# Reading a Two-Helix Site on a Phosphatase-Family Domain

The target is a polymerase/histidinol phosphatase N-terminal domain-containing protein from Desulfurobacteriaceae, and the binder is a 90-residue minibinder. Each mutant below was built on the best design so far and compared with it.

Target sequence: MESIPVQKVDLHTHSTASDGSFSPSKIVEEAKKRGISLLSLTDHDTTNGISEAISKGKELGVNVIPGIEVTADTSFLGKGKKRKEFHILGYYFDPEAKAIKELTEFFHKSRVKRNEELLSRLEELGYDISYSEMVKRYGTNFGKPNIAKVLIEKGYFKEREEAIDFLSSLRVRREKMDYREITRLIKEAGGIAVIAHPVTLGLSYKELFCFLKKAKEEGISGIEVYHYKHRPEDVVVFKEMSEELKLVYTGGSDFHGENKPCIELGFLNITVEDINFPVPSLTS

Starting binder sequence: MATKEIEAEFKGKIYKLKIEYDPEKFRVVKAIITDPDGKSREFIFGEDEQEQEAHLVDEDGNRYLVKISLESLDIFDPSKARYKAEIFEE

Structure prediction before any mutation:
Amino acid sequence: MESIPVQKVDLHTHSTASDGSFSPSKIVEEAKKRGISLLSLTDHDTTNGISEAISKGKELGVNVIPGIEVTADTSFLGKGKKRKEFHILGYYFDPEAKAIKELTEFFHKSRVKRNEELLSRLEELGYDISYSEMVKRYGTNFGKPNIAKVLIEKGYFKEREEAIDFLSSLRVRREKMDYREITRLIKEAGGIAVIAHPVTLGLSYKELFCFLKKAKEEGISGIEVYHYKHRPEDVVVFKEMSEELKLVYTGGSDFHGENKPCIELGFLNITVEDINFPVPSLTS
Amino acid sequence: MATKEIEAEFKGKIYKLKIEYDPEKFRVVKAIITDPDGKSREFIFGEDEQEQEAHLVDEDGNRYLVKISLESLDIFDPSKARYKAEIFEE
Repeated sequence: MESIPVQKVDLHTHSTASDGSFSPSKIVEEAKKRGISLLSLTDHDTTNGISEAISKGKELGVNVIPGIEVTADTSFLGKGKKRKEFHILGYYFDPEAKAIKELTEFFHKSRVKRNEELLSRLEELGYDISYSEMVKRYGTNFGKPNIAKVLIEKGYFKEREEAIDFLSSLRVRREKMDYREITRLIKEAGGIAVIAHPVTLGLSYKELFCFLKKAKEEGISGIEVYHYKHRPEDVVVFKEMSEELKLVYTGGSDFHGENKPCIELGFLNITVEDINFPVPSLTS
Repeated sequence: MATKEIEAEFKGKIYKLKIEYDPEKFRVVKAIITDPDGKSREFIFGEDEQEQEAHLVDEDGNRYLVKISLESLDIFDPSKARYKAEIFEE
């Protein structure tokens, strides 16, 4: 009778639906094993793993929230010394909503266009690999790892990392969506939009605070406070900003399985008491 | 740089800390810790250190860990930052 139940949370995870190594089901199984009762699968620019994760959650008694991590355009942030990342986490949206299909189809089309340009570039450089060959083997939804595998099979590279680095050096970029449009689509689908790991925006605390005021007016609901990239002082500052601006605040591991082996599911030990985020009631 | 003076209590004894911090990042860069006997030690924290932890040894050879952390703040008035120190036996 001396222990108080702690509802453990991880709202930021990646599966094989994007760039994680665990299947959606295996993430939910691991969450159960680790005592995580509130989980979200937030794969990059896709909802393809959500149905599987929710079904497994029902089987195992893990509350799985529909999620996505959407890649936002960073051009308005200027060019600093570091590459900037701007991601929008979506939660509680209807995965079947037209707005979500529009969002994910945009990124699918952007990937197809990038793949066509990348393979055209490779052909120009004299590599014996074509877009039609890749589509025949993988369909239209392939990525740089698939291209790298084929380049290795053909003897152009010995190692996956070397091939991936080469493909990246060609600088064929995907189209990105403005965060205001991302936010609109998530909210149109009944969800909430949360800025992921805000340190990656490369803004000072004062610049971030000013940006968050604007972002809230554009419909952003909150920010991710707990993340492995955040220093202890970042957590305190981001929580203070959220409270001042009346934003929700979340956290998650950013788990990728074996693709980020030092990051374990739930390792930040986040509980529902640590966050300000809508949680399912046991009676709802 | 800004400074703050804080206290920590451990086993009924008071440790005094004078900390130096970056008022834009709220990161503690230096601490002078004065033990209950009045002996002061200086600690400098590198930019790559995530935690601001100091290891003390008293006159009897007992070892202590002092953790310094940000407790609250005002982004637009860094002088309102509040820090705490927690002391543990090693």

The structures and the binding changes described here are a computational model's predictions, not laboratory observations.

The site has two helical stretches and a loop. One helix offers the target's Tyr205, Lys206 and Phe209. The other runs from Pro232 past Glu233, Val236, Val237 and Glu240 to Met241. The loop just before it carries Tyr228, His230 and Arg231. The result is a greasy surface with charged residues around it.

In the starting model, the binder covered the greasy part with Phe26, Leu70, Leu73, Ile75 and Phe76. Ile75 had the widest reach, touching Tyr205, Lys206, Phe209, Val237 and Met241. At the loop, the binder's Glu47 and Glu49 hydrogen-bonded to Arg231 through their backbones. The binder's Arg27 lay against Glu233, but also close to Arg231, which has the same charge.

## The helix face at Val237 and Glu240

The first mutant carried p.Leu73Met. Leu73 sat in a binder loop, against the target's Val236, Val237 and Glu240. Our calculations indicated that this swap favored complex formation with the target, so Met73 was carried forward. In the model, Met73 kept Val237 and Glu240 but gave up Val236, while the binder's Arg27 now also rested against Arg231. Methionine is nonpolar like leucine but longer and more flexible, which may have let it settle better along this face.

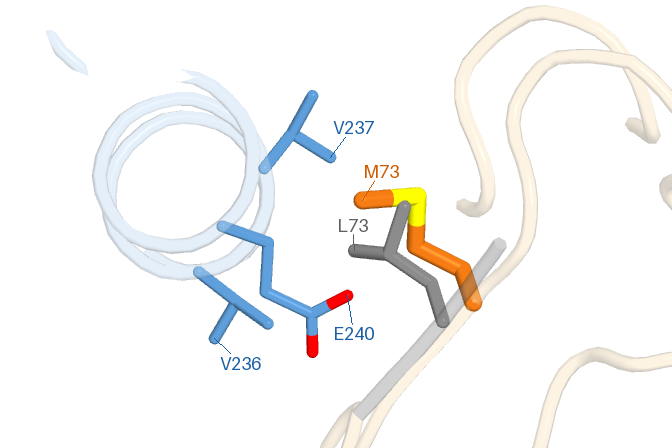
Close-up of p.Leu73Met, with the old side chain in gray, the new one in orange and the target's Val236, Val237 and Glu240 in blue. Only one of the repeated predictions is pictured each time, with dashes for its possible hydrogen bonds; the text follows the consensus of the predictions, so the two can differ.

## The loop at Arg231

The next mutant tested p.Glu47Ala. Glu47 was one of the two binder residues that hydrogen-bonded to the target's Arg231 through the backbone. Judged against the best design so far, the swap was predicted to confer no change in binding to the target, and Glu47 stayed. Ala47 made the same backbone hydrogen bond. That bond doesn't need the glutamate side chain, which probably explains why removing its charge cost so little.

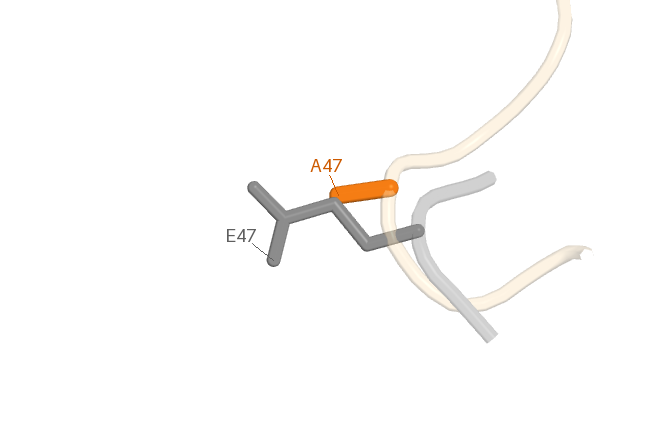
Close-up of p.Glu47Ala; no target residue is close enough to be drawn.

## From Tyr205 across to Val236

Two swaps came together in the next mutant: p.Glu24Arg and p.Ile75Ser. Glu24 made only slight contact with the target's Tyr205, whereas Ile75 was the broad anchor against Tyr205, Lys206, Phe209, Val237 and Met241. The pair likely made a much looser binder than the best design so far, by prediction, and was dropped. The model gave no reliable placement for either new side chain, so there are no new contacts to read. Serine is small and polar, a poor substitute for isoleucine on a greasy surface, but the arginine may have contributed too.

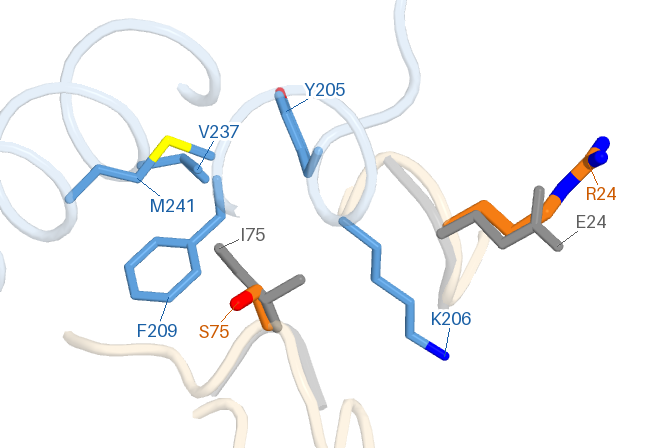
Close-up of p.Glu24Arg and p.Ile75Ser, laid onto the earlier design's pose, with the target's Tyr205, Lys206, Phe209, Val237 and Met241.

The following mutant had p.Leu70Phe. Leu70, on the binder's sixth strand, rested against the target's Glu233 and Val236. So here's the deal with the p.Leu70Phe variant: it was predicted to bind the target worse, and Leu70 was kept. Phe70 still touched both residues, but the neighborhood rearranged. Ile75 lost Tyr205, Lys206 and Val237, while Phe26 gained Val237 and Phe76 gained Glu244. A plausible reading is that the bulkier aromatic ring didn't fit this spot as well as leucine.

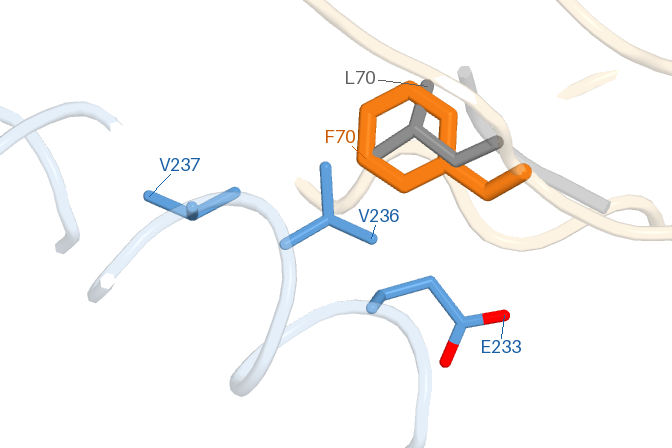
Close-up of p.Leu70Phe, with the target's Glu233, Val236 and Val237.

## Val237 and the edge at Pro232

Next came p.Glu51Gln together with p.Met73Phe. Glu51 lay in a loop, making slight contact with the target's Pro232, and Met73 sat against Val237 and Glu240. Our calculations indicated that the pair disfavored complex formation with the target, and neither swap was kept. Gln51 touched Pro232 as lightly as before. Phe73 reached Val236 as well as Val237 and Glu240, so it had more partners than methionine, yet Leu70 lost Glu233 and Ile75 lost Val237. The stiffer ring may have crowded its neighbors, though the two swaps weren't separated.

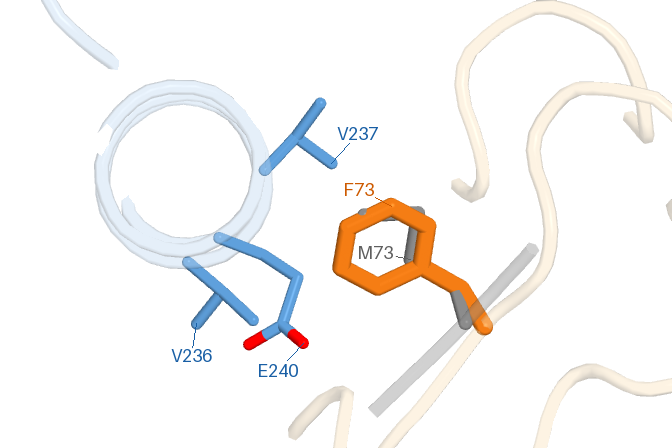
Close-up of p.Met73Phe, with the target's Val236, Val237 and Glu240.

The next mutant paired p.Phe26Tyr with p.Glu51Val. Phe26 sat against the target's Tyr205, and Glu51 was again at the Pro232 edge. Judged against the best design so far, the two swaps were predicted to confer no change in binding to the target, so the design stayed as it was. Tyr26 held Tyr205 and added Val237, Val51 still only grazed Pro232, and Ile75 lost Tyr205, Lys206 and Val237. Tyrosine keeps the aromatic ring of phenylalanine, which may be why the exchange was tolerated.

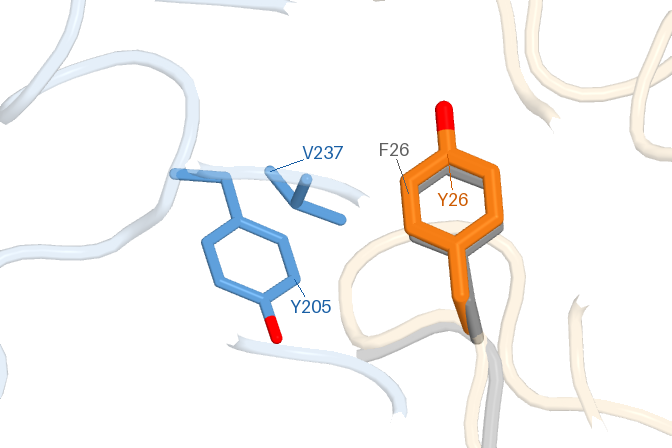
Close-up of p.Phe26Tyr, with the target's Tyr205 and Val237.

Then came p.Arg27Asn with p.Glu51Tyr. Arg27 touched Glu233, its opposite in charge, and Arg231, its match in charge; Glu51 made its usual light contact with Pro232. By prediction, the pair likely made the binder neither tighter nor looser than the best design so far, and it wasn't adopted. Tyr51 now lay firmly against Pro232, while Asn27 made only slight contact with Arg231 and Glu233. Around them, the backbone hydrogen bonds from Glu47 and Glu49 to Arg231 were lost and one from Lys25 appeared. The Gln50 side chain hydrogen-bonded to the backbone of His230, and Ile75 lost Val237. Gains and losses may simply have balanced.

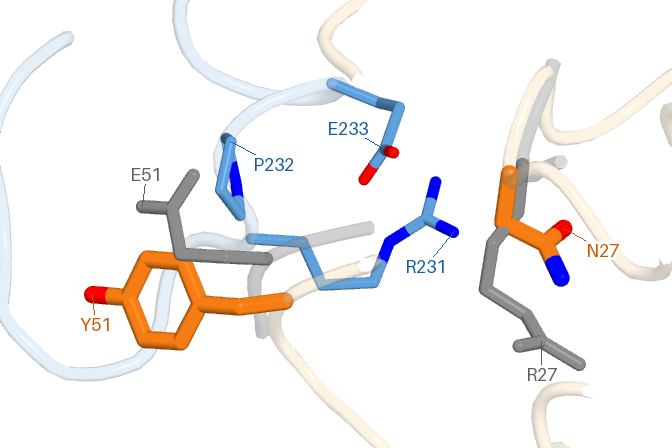
Close-up of p.Arg27Asn and p.Glu51Tyr, with the target's Arg231, Pro232 and Glu233.

## Around Glu240 and Glu233

The next mutant carried p.Glu71Ile. Glu71 was on the sixth strand, grazing the target's Val236 and Glu240. So here's the deal with the p.Glu71Ile variant: it was predicted to bind the target about the same, and Glu71 remained. Ile71 made the same faint contacts. Trading a charge for a greasy side chain seems to matter little where the residue hardly meets the target.

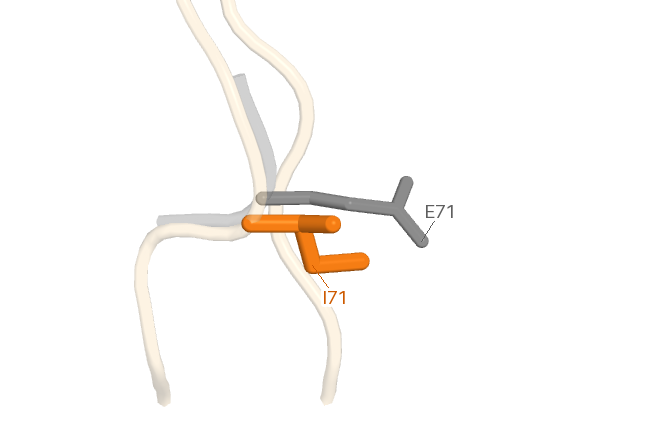
Close-up of p.Glu71Ile; no target residue is close enough to be drawn.

Next, p.Arg27Lys was combined with p.Met73Phe. Arg27 lay against Arg231 and Glu233, and Met73 against Val237 and Glu240. Our calculations indicated that the pair strongly disfavored complex formation with the target, and it was discarded. Lys27 kept Arg231 but not Glu233, so it held on to the like charge and lost the opposite one. Phe73 again touched Val236, Val237 and Glu240. Phe26 gained Glu233 and Val237, but Ile75 lost Val237, and the backbone bonds from Glu47 and Glu49 gave way to one from Lys25. The poorer charge pairing may have hurt, as may the bulk of Phe73; the mutant can't say how much each contributed.

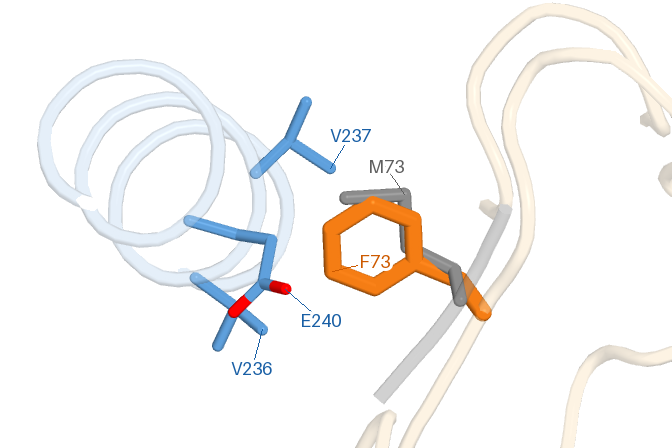
Close-up of p.Met73Phe, with the target's Val236, Val237 and Glu240.

## Back to Tyr205 and Phe209

Another double mutant had p.Glu49Asp and p.Ile75Pro. Glu49 hydrogen-bonded to Arg231 through its backbone, and Ile75 held its five target residues. Judged against the best design so far, the pair was predicted to confer diminished binding to the target and wasn't carried forward. Asp49 kept its backbone bond, but Glu47 lost its own. Pro75 touched only Tyr205, and Met73 lost Glu240. Proline is smaller and more rigid than isoleucine, which probably left much of the greasy surface uncovered, though Asp49 can't be ruled out as a contributor.

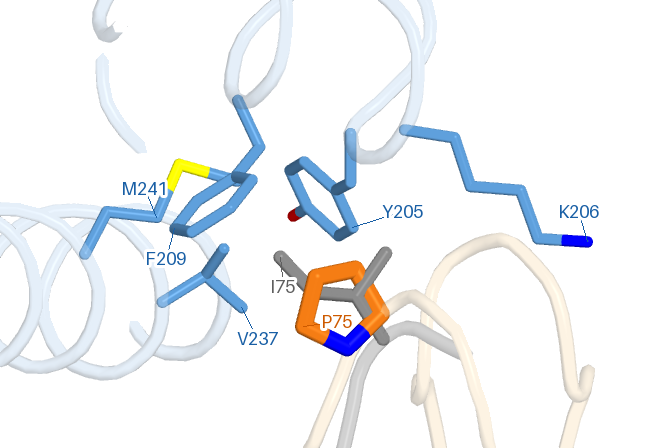
Close-up of p.Ile75Pro, with the target's Tyr205, Lys206, Phe209, Val237 and Met241.

The next mutant tested p.Phe26Tyr alone, again replacing the ring that sat on the target's Tyr205. By prediction, this swap likely made the binder neither tighter nor looser than the best design so far, and Phe26 stayed. Tyr26 touched Tyr205 and Val237, and Ile75 once more lost Tyr205, Lys206 and Val237. An aromatic ring at position 26 seems to be enough, with or without the extra hydroxyl.

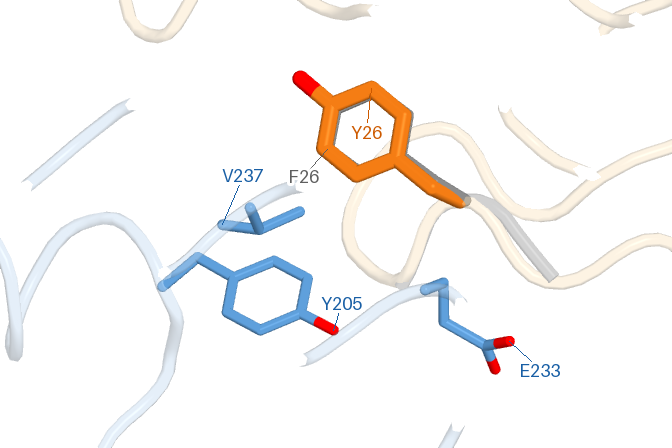
Close-up of p.Phe26Tyr, with the target's Tyr205, Glu233 and Val237.

## Pro232 and the loop beside it

Two neighboring loop residues changed next: p.Gln50Met and p.Glu51Tyr. Gln50 made slight contact with the target's His230, Arg231 and Pro232, and Glu51 with Pro232. So here's the deal with the p.Gln50Met and p.Glu51Tyr variant: it was predicted to bind the target better, and both swaps were carried forward. Met50 now lay against Arg231 and Pro232, and Tyr51 against Pro232, while Arg27 lost its contact with Arg231. Two larger, less polar side chains probably covered the proline better than the polar pair had. Their separate shares are unknown.

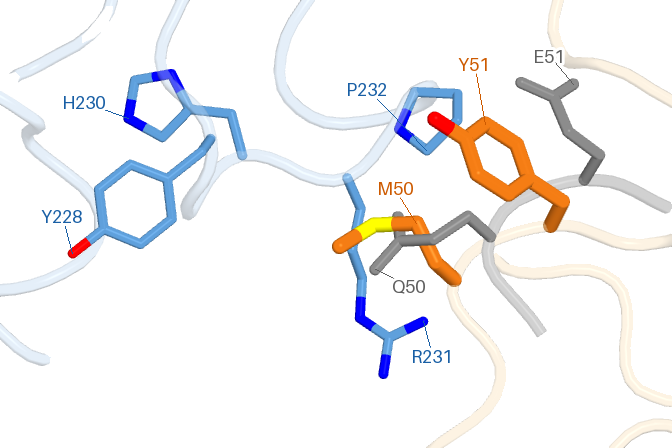
Close-up of p.Gln50Met and p.Glu51Tyr, with the target's Tyr228, His230, Arg231 and Pro232.

The following mutant joined p.Tyr15Trp and p.Glu47Asp. Tyr15, on the second strand, had no lasting contact with the target, and Glu47 made its backbone bond to Arg231. Our calculations indicated that the pair was neutral toward complex formation with the target, and it wasn't adopted. Trp15 still made no lasting contact, and Asp47 kept the backbone bond. Aspartate also keeps the negative charge, so little had changed at the interface.

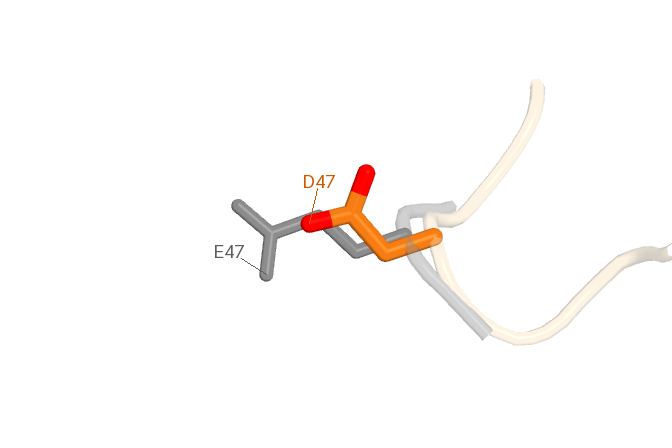
Close-up of p.Glu47Asp; no target residue is close enough to be drawn.

## The margins of the site and Ile75

Next came p.Glu24Leu with p.Ser72Met. Glu24 grazed the target's Tyr205, and Ser72, on the sixth strand, grazed Val236. Judged against the best design so far, the pair was predicted to confer diminished binding to the target, and both original residues stayed. Leu24 and Met72 made the same faint contacts as before, so the contacts don't explain the loss.

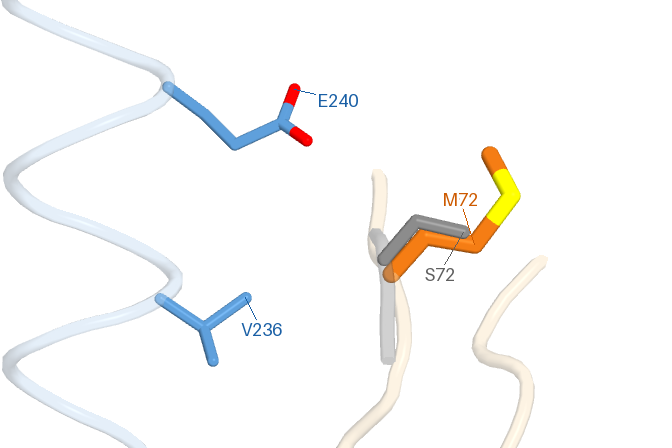
Close-up of p.Ser72Met, with the target's Val236 and Glu240.

Another pair put lysine at two positions: p.Glu47Lys and p.Ile75Lys. Glu47 bonded to Arg231 through its backbone, and Ile75 covered Tyr205, Lys206, Phe209, Val237 and Met241. By prediction, the two swaps likely made a much looser binder than the best design so far, and they were dropped. Neither lysine could be placed reliably. Lys75 would bring a positive charge to a greasy area that already has Lys206, and Lys47 would bring one toward Arg231. Either could have done harm.

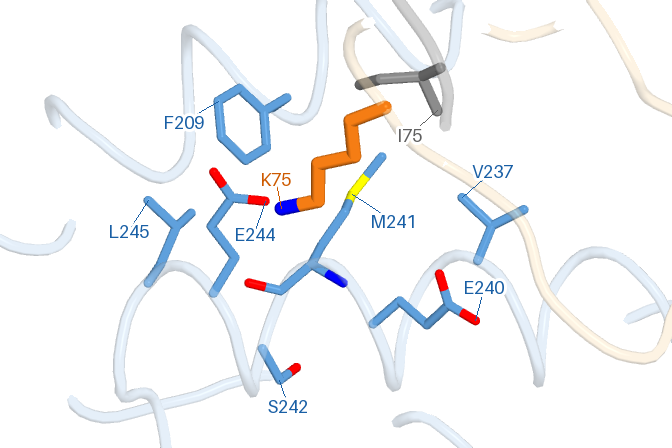
Close-up of p.Ile75Lys, laid onto the earlier design's pose, with the target's Phe209, Val237, Glu240, Met241, Ser242, Glu244 and Leu245.

The next mutant combined p.Asp37Asn with p.Ile75Leu. Asp37 had no lasting contact with the target, and Ile75 held the same five residues. So here's the deal with the p.Asp37Asn and p.Ile75Leu variant: it was predicted to bind the target about the same, and the design was left unchanged. Leu75 kept Tyr205, Lys206 and Phe209 but lost Val237 and Met241. Arg27 regained Arg231, and Met73 formed a backbone hydrogen bond to Glu240. Leucine is as greasy as isoleucine and similar in size, which likely softened the loss.

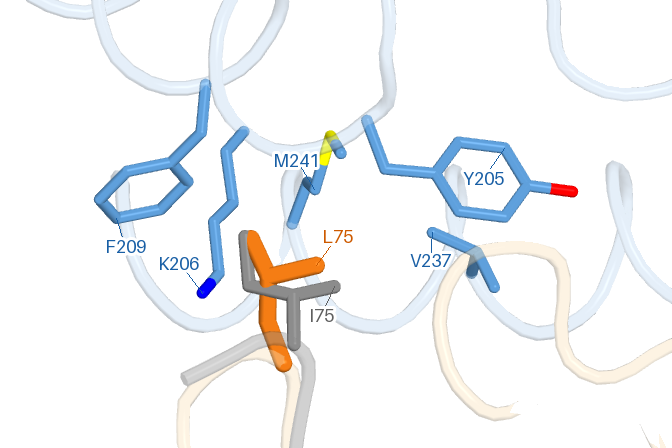
Close-up of p.Ile75Leu, with the target's Tyr205, Lys206, Phe209, Val237 and Met241.

## The finished interface

The overall best was the design with Met73, Met50 and Tyr51, predicted to bind far better than the starting design.

Final binder sequence: MATKEIEAEFKGKIYKLKIEYDPEKFRVVKAIITDPDGKSREFIFGEDEMYQEAHLVDEDGNRYLVKISLESMDIFDPSKARYKAEIFEE

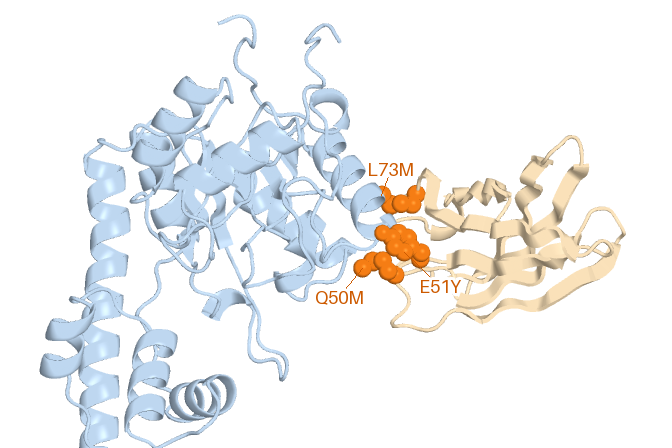
The whole final complex, with the target in pale blue, the binder in pale orange and the side chains that differ from the start as orange spheres.

## What this target wants from a binder

The predictions favor a greasy binder surface over the two helices. Position 75 is central: it calls for a mid-sized nonpolar side chain, and isoleucine or leucine served. Serine, lysine and proline all appeared in weaker predicted designs, always with a partner swap. Position 26 wants an aromatic ring, either phenylalanine or tyrosine. Position 70 favors leucine over phenylalanine.

At position 73, flexible methionine was preferred to leucine. Phenylalanine there is best avoided, with some doubt, since it was only tried alongside other swaps. More contacts didn't mean a better prediction.

Beside Pro232, methionine at 50 and tyrosine at 51 worked as a pair. Tyrosine at 51 alongside Asn27 brought no predicted gain, so it shouldn't be credited alone.

Near Arg231, the backbone at 47 and 49 matters more than the side chain at 47, where alanine and aspartate were both tolerated. Lysine at 47 looks risky, though it was tested only with Lys75. Arginine at 27 is a reasonable choice facing Glu233, but its own importance remains unsettled.